A nanobody against a flagellar FlbD family protein

The target is a flagellar FlbD family protein from Chryseobacterium, possibly a single domain of it.

Target sequence: MIELLEIHGNPIELNINEIRRYRGTDSPKNGTWIEMNSGTEFRVFESFEEVDEKVEEQKRKATLTNK

Starting nanobody: QVQLQESGGGLVQAGESLRLSCAASGGTFSINLMGWFRQAPGKEREFVASIFLSTGGTYAMDFVKGRFTISRDNSKNTLYLQMNSLKPEDTAVYYCAAYVREGQSPGRLTWNYWGQGTQVTVSS

The predicted pose of the binder on its target:
Amino acid sequence: MIELLEIHGNPIELNINEIRRYRGTDSPKNGTWIEMNSGTEFRVFESFEEVDEKVEEQKRKATLTNK
Amino acid sequence: QVQLQESGGGLVQAGESLRLSCAASGGTFSINLMGWFRQAPGKEREFVASIFLSTGGTYAMDFVKGRFTISRDNSKNTLYLQMNSLKPEDTAVYYCAAYVREGQSPGRLTWNYWGQGTQVTVSS
């Protein structure tokens, strides 16, 4: 799970295994658009680099748990 | 149970500064995120700024960019909002809020704890 802040200040917690894709966006400025496998979308304050780092960090933790 | 107490509000003239404080107590080691909201009369409460306590990462709405700075006291549970170059449209009740991950379901979460608010009035 990763924690992020949605554009109106709402905290969110996402399962990285359920994230379909994410990309940088200007709305919010220097933020990230996230699409879930379910089709649900989030726009977060975190930059693409910040989201990518959180996702990769969580993948490393999950790999250790699965082995 | 986290308790939040705001202070530092008051009446100031346009262009002046104020520093708001929020003291957190009770179970504070579990706080993930702290932030400031504001509500003007007849308007919905709106997000102002927040800080993740683990990383120190800060986020703020564009309408306060460059004027308001969120910060915290190191190892203490006090959140600050430095408000510079105040405008009459900044007049509102300012609320401190905390997010604690208390077994909430994944997805959209809620700010669990709120202070009573402190009035900021900016006259022209």
């Amino acid at each position: 799970m990763i924690e992020l802040l949605e554009i109106h200040g709402n905290p969110i917690e996402l399962n990285i295994n359920e994230i379909r894709r994410y990309r940088g966006t200007d709305s919010p400025k220097n933020g990230t658009w996230i699409e879930m496998n379910s089709g649900t979308e989030f726009r977060v304050f975190e930059s693409f680099e910040e989201v990518d780092e959180k996702v990769e960090e969580q993948k490393r933790k999950a790999t250790l748990t699965n082995k | 149970q986290v308790q939040l107490q705001e202070s530092g509000g008051g009446l100031v003239q346009a262009g002046e500064s104020l520093r708001l404080s929020c003291a957190a107590s009770g179970g504070t080691f579990s706080i993930n995120l702290m932030g400031w909201f504001r509500q003007a009369p007849g308007k919905e409460r709106e997000f102002v700024a927040s800080i993740f306590l683990s990383t120190g990462g800060t986020y703020a709405m564009d309408f306060v960019k460059g004027r308001f700075t969120i910060s915290r006291d190191n190892s203490k549970n006090t959140l600050y909002l430095q408000m510079n170059s105040l405008k009459p449209e900044d007049t509102a009740v300012y609320y401190c809020a905390a997010y604690v991950r208390e077994g909430q379901s994944p997805g959209r979460l809620t700010w669990n704890y709120w202070g009573q608010g402190t009035q900021v009035t900016v006259s022209s």

The site centers on the target's N-terminal strands, where L4, L5, P11 and I12 lie among the acidic E3, E6 and E13. It extends to F42 on another strand, F45 and E46 in a loop, and E50 and K54 in a helix. Numbering is sequential along each chain and follows no antibody scheme.

All structures and outcomes here are computed, and none is measured in a laboratory. Each candidate changes the working design, the best nanobody so far, and is compared with it.

1. Y59G/R108S. In CDR2, Y59 lies against target L5, F45 and E46 and hydrogen-bonds to E50; in CDR3, R108 contacts target F42 and the E41 backbone and forms a salt bridge with E6. The predicted effect is neutral, and neither change is kept. G59 only grazes target F45, and S108 has no lasting partner. New contacts elsewhere, including binder F52 with target E46, may compensate.

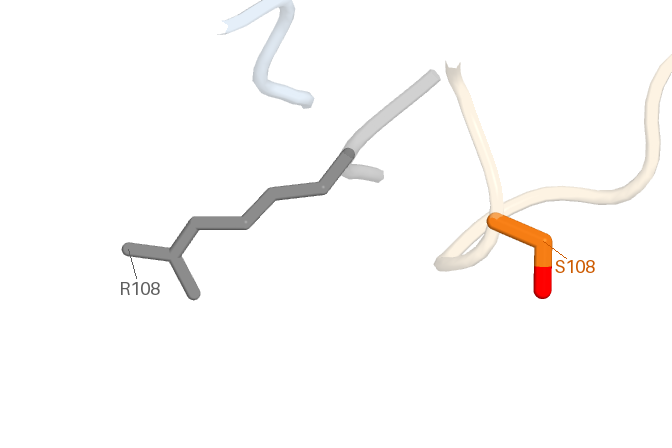
R108S, with the old binder overlaid on the new pose and no target residue near enough to draw; close-ups show old side chains gray, new ones orange and target residues blue. These views use one predicted model apiece and draw its polar contacts as dashes; the text follows the consensus of the predictions, so the two can differ.

2. Y99F. This CDR3 tyrosine rests on target P11. The predicted effect is negligible, so tyrosine stays. Phenylalanine makes the same contact, suggesting that the ring suffices at this stage.

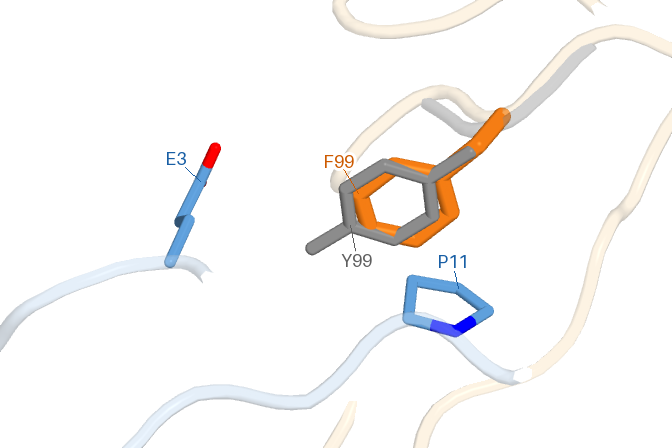
Y99F beside target E3 and P11.

3. F52W/W111Y. F52 in CDR2 covers target L4 and L5, while W111 in CDR3 touches target P11 and hydrogen-bonds to the G9 backbone. The predicted effect is positive, and both changes enter the working design. W52 adds contact with target E3 and a hydrogen bond to E46; Y111 preserves the old interactions and also packs against target G9. An indole, broad and able to donate a hydrogen bond, plausibly suits this acid-rimmed hydrophobic patch, though the credit cannot be divided.

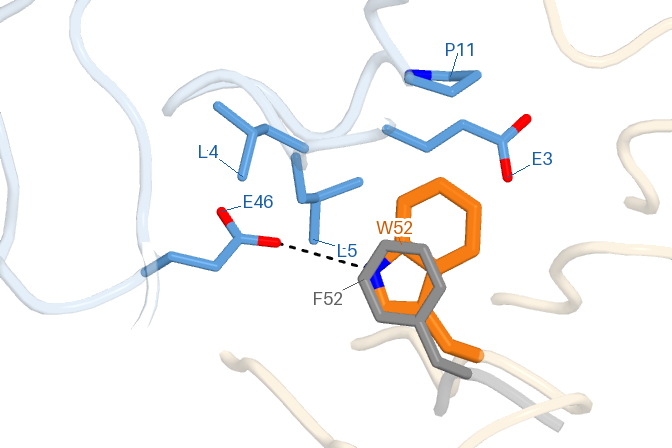
F52W with target E3, L4, L5, P11 and E46.

4. Y59W/L109I. Y59 spans target L5, F45, E46 and E50. L109 in CDR3 lies along target P11, I12 and E13, with a backbone hydrogen bond to P11. The predicted effect is negative, and the pair is dropped. No reliable binding pose emerges, so contacts cannot show which change is responsible.

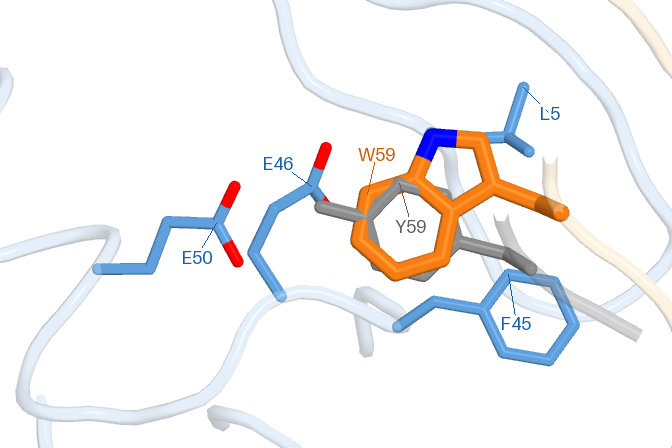
Y59W with target L5, F45, E46 and E50.

5. G107D. This CDR3 glycine pairs backbone to backbone with target E13. The change is predicted to be neutral and is not adopted. D107 loses that bond, while binder Y59 gains packing against target E50. The contacts do not clearly explain why the loss is tolerated.

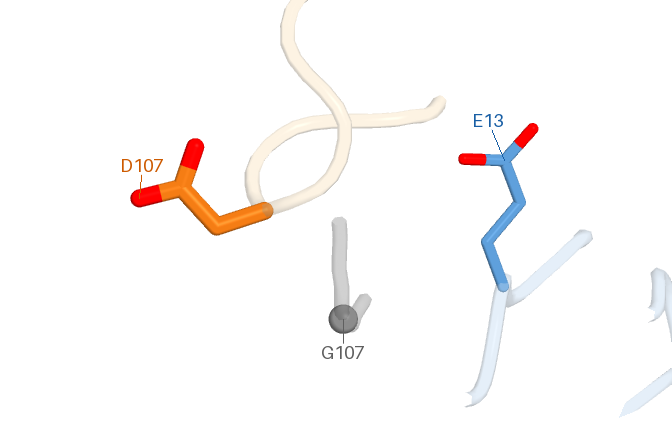
G107D beside target E13.

6. W52L. The tryptophan covers target E3, L4 and L5 and hydrogen-bonds to E46. Here the predicted effect is negative, and W52 remains. Leucine merely brushes target K54, and binder N32 and Y59 lose their hydrogen bonds to target E3 and E50. A smaller aliphatic side chain probably cannot fill the patch.

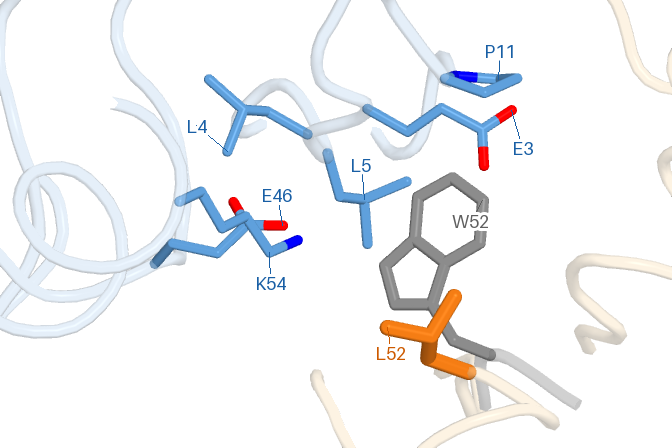
W52L with target E3, L4, L5, E46 and K54.

7. Y59W/G107D. Y59 contacts target L5, F45, E46 and E50, and G107 bonds to the target E13 backbone. Together the changes have a strongly negative predicted effect and are discarded. Again the pose is unreliable. G107D alone is neutral and candidate 4 also carries Y59W, so suspicion falls on the tryptophan, perhaps too bulky here.

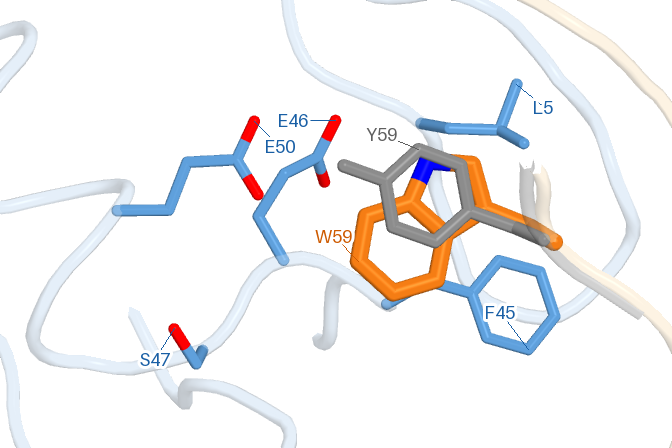
Y59W near target L5, F45, E46, S47 and E50.

8. R108K/L109W. R108 engages target E6, E41 and F42, while L109 runs along target P11 to E13. The predicted effect is negative, and neither is retained. Lysine keeps the charge but finds no stable partner. W109 still packs against the strand but loses the backbone bond to target P11. Either loss could matter.

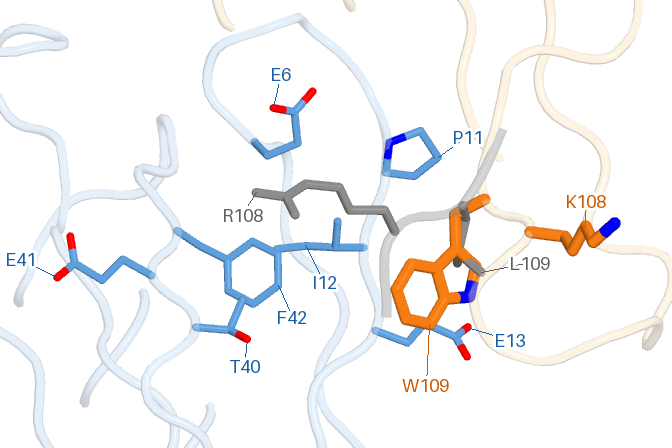
R108K/L109W with target E6, P11 to E13 and T40 to F42.

9. L109Y. The leucine touches target P11, I12 and E13 and bonds to the P11 backbone. The predicted effect is strongly positive, and Y109 joins the working design. It gives up target I12 but keeps the other interactions. Binder S54 and Y99 gain hydrogen bonds to target E3 and E13, respectively, while N32 and Y99 lose theirs to E3; binder Y59 now packs against target E50. Tyrosine may fit the strand in a way that settles the surrounding loops.

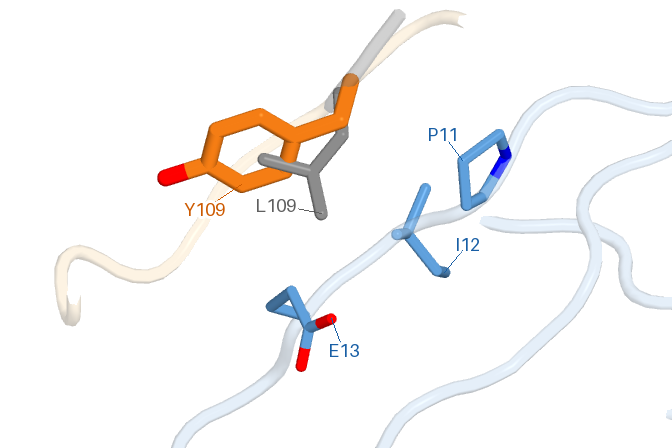
L109Y with target P11, I12 and E13.

10. W52F/Y109L. W52 contacts target E3, L4, L5, P11 and E46, and Y109 lies on target P11 and E13. Restoring the starting residues has a large negative predicted effect, so both reversions are rejected. F52 reaches only target L4 and L5. L109 regains target I12, but the contacts gained in candidate 9 vanish. Undoing that candidate could alone explain the decline.

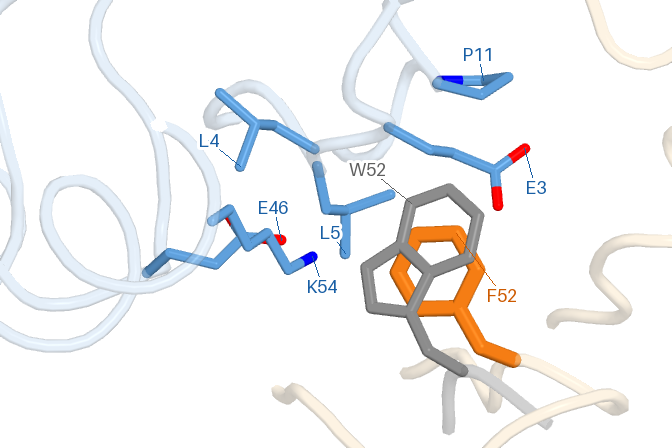
W52F with target E3, L4, L5, P11, E46 and K54.

11. G107Y. The glycine holds the backbone of target E13. The predicted effect is sharply negative, and glycine stays. Y107 loses the bond and only skims target P11 and I12. Binder Y109 gains a hydrogen bond to target E13, but the gains of candidate 9 disappear. Since aspartate loses the same backbone bond without penalty in an earlier design, the ring's bulk is a likelier cause.

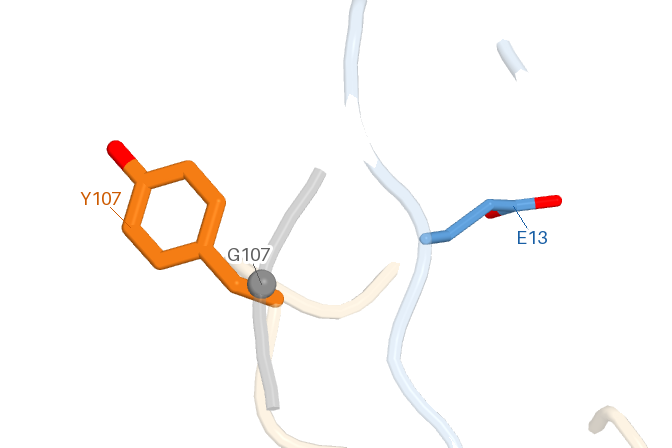
G107Y beside target E13.

12. S105P/Y109L. S105 in CDR3 lightly touches target M1 and E13, and Y109 rests on target P11 and E13. This pair, whose predicted effect is strongly negative, is set aside. P105 makes no lasting contact. L109 regains target I12, and the hydrogen bonds to target E3 and E13 revert to their earlier pattern. Losing Y109 probably accounts for much of this, leaving proline's contribution unknown.

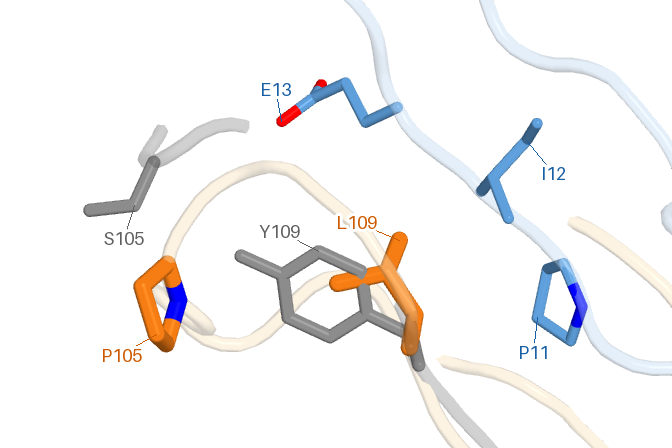
S105P/Y109L with target P11, I12 and E13.

13. P106A. This CDR3 proline sits against target M1. The predicted effect is neutral, and proline remains. Alanine makes only glancing contact with target M1, E13 and N15, suggesting that this edge contributes little.

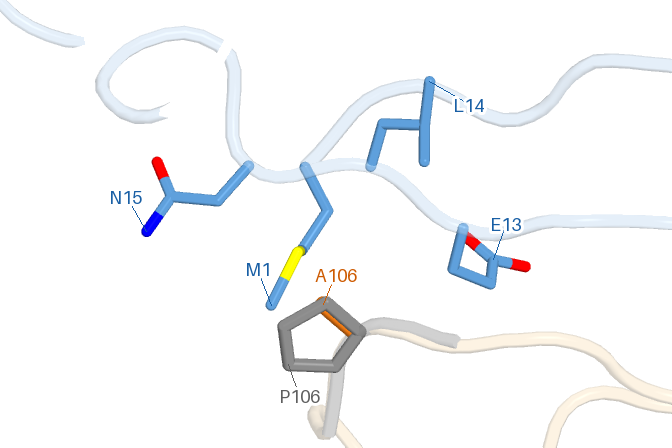
P106A with target M1, E13, L14 and N15.

14. Y59P. The tyrosine packs against target L5, F45, E46 and E50 and hydrogen-bonds to E50. A large negative effect is predicted, so Y59 is retained. Proline keeps target L5 and F45 but reaches neither glutamate. Because candidate 1 tolerates glycine here, proline's backbone constraint may matter alongside the lost contacts.

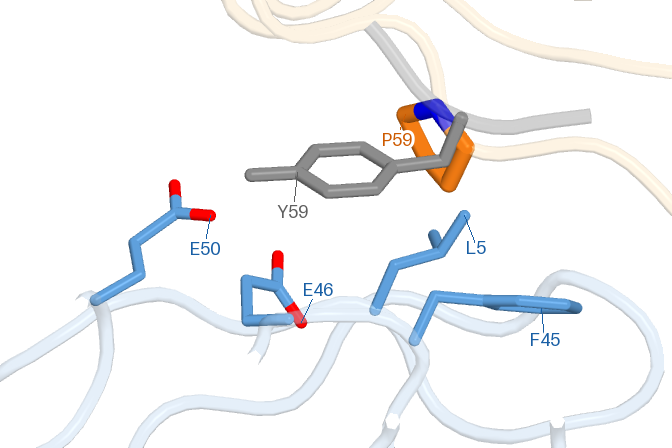
Y59P with target L5, F45, E46 and E50.

15. R108G. The arginine lies against target E6, I12 and F42, forming a salt bridge with E6. The predicted effect is strongly negative, and R108 stays. Glycine has no steady partner, and binder L33, S54 and Y59 also lose contacts. Given the tolerance of serine in candidate 1, either this design depends more on the arginine or glycine makes the loop too flexible.

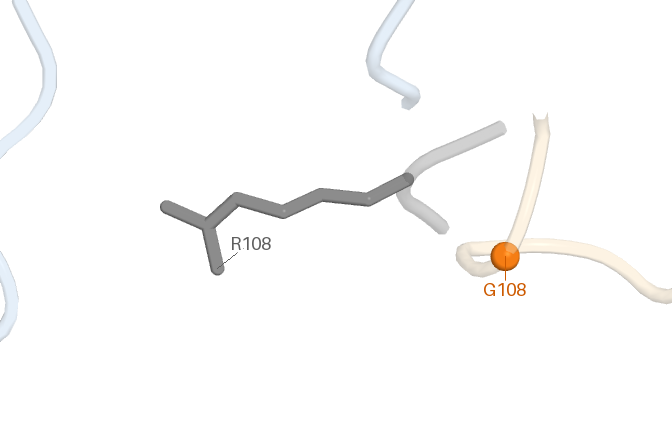
R108G, with the old binder overlaid on the new pose and no target residue near enough to draw.

16. S54G/S105M. S54 in CDR2 hydrogen-bonds to target E3, and S105 grazes target M1 and E13. The pair is neutral in its predicted effect and is not carried forward. G54 loses the bond, while M105 remains as peripheral as serine. That hydrogen bond therefore seems dispensable.

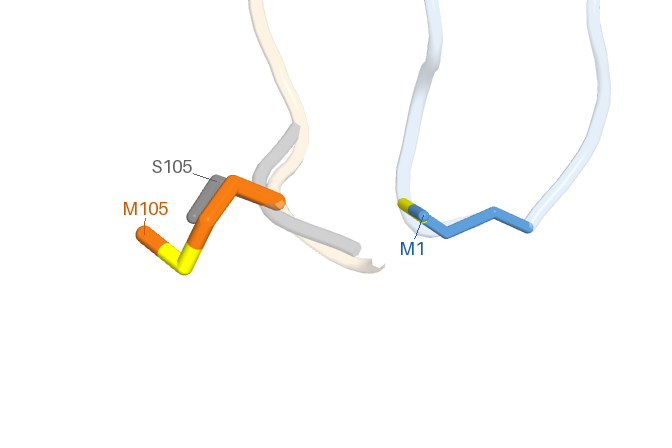
S105M beside target M1.

17. S50Y/T55E. In CDR2, S50 just reaches target L5, and T55 just reaches target K54. The predicted effect is strongly negative, and both are discarded. No dependable pose remains to explain why. Tyrosine might crowd the interface, or glutamate might be repelled by the acidic surface.

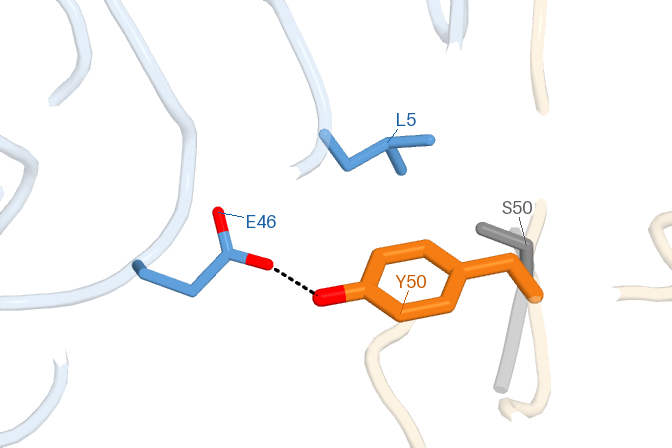
S50Y with target L5 and E46.

The best design overall is candidate 9, carrying F52W/L109Y/W111Y. It is predicted to be far better than the start, and its modelled interface is moderately confident.

Final nanobody: QVQLQESGGGLVQAGESLRLSCAASGGTFSINLMGWFRQAPGKEREFVASIWLSTGGTYAMDFVKGRFTISRDNSKNTLYLQMNSLKPEDTAVYYCAAYVREGQSPGRYTYNYWGQGTQVTVSS

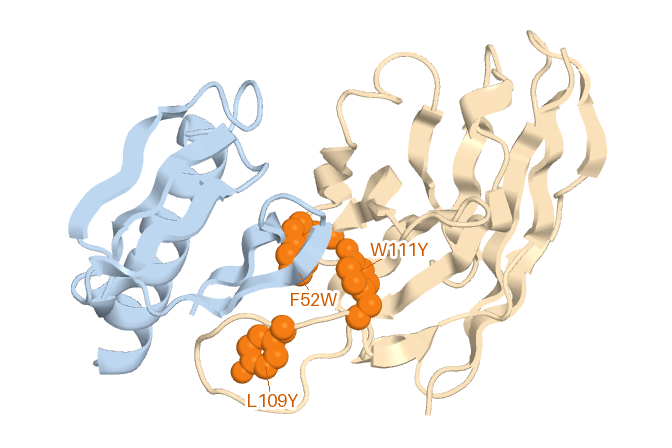
The final complex, with the target pale blue, the binder pale orange and side chains that differ from the start as orange spheres.

Against this target, the predictions favor aromatic side chains that can also form hydrogen bonds. The clearest case is tyrosine at binder position 109, lying on target P11 and E13 with its backbone paired to P11. Tryptophan at 52 covers target L4 and L5 and reaches E46, while tyrosine at 59 links target F45 to E50. Binder Y99 and Y111 add packing around target P11. The final model also meets the target's acids with arginines: binder R108 pairs with E6, and R101 with E3 and E13.

The predictions disfavor leucine at binder position 52, a return to leucine at 109, proline and probably tryptophan at 59, tyrosine at 107, glycine at 108, and the S50Y/T55E pair. Binder positions 54, 105 and 106 appear more forgiving, at least of glycine, methionine and alanine, respectively.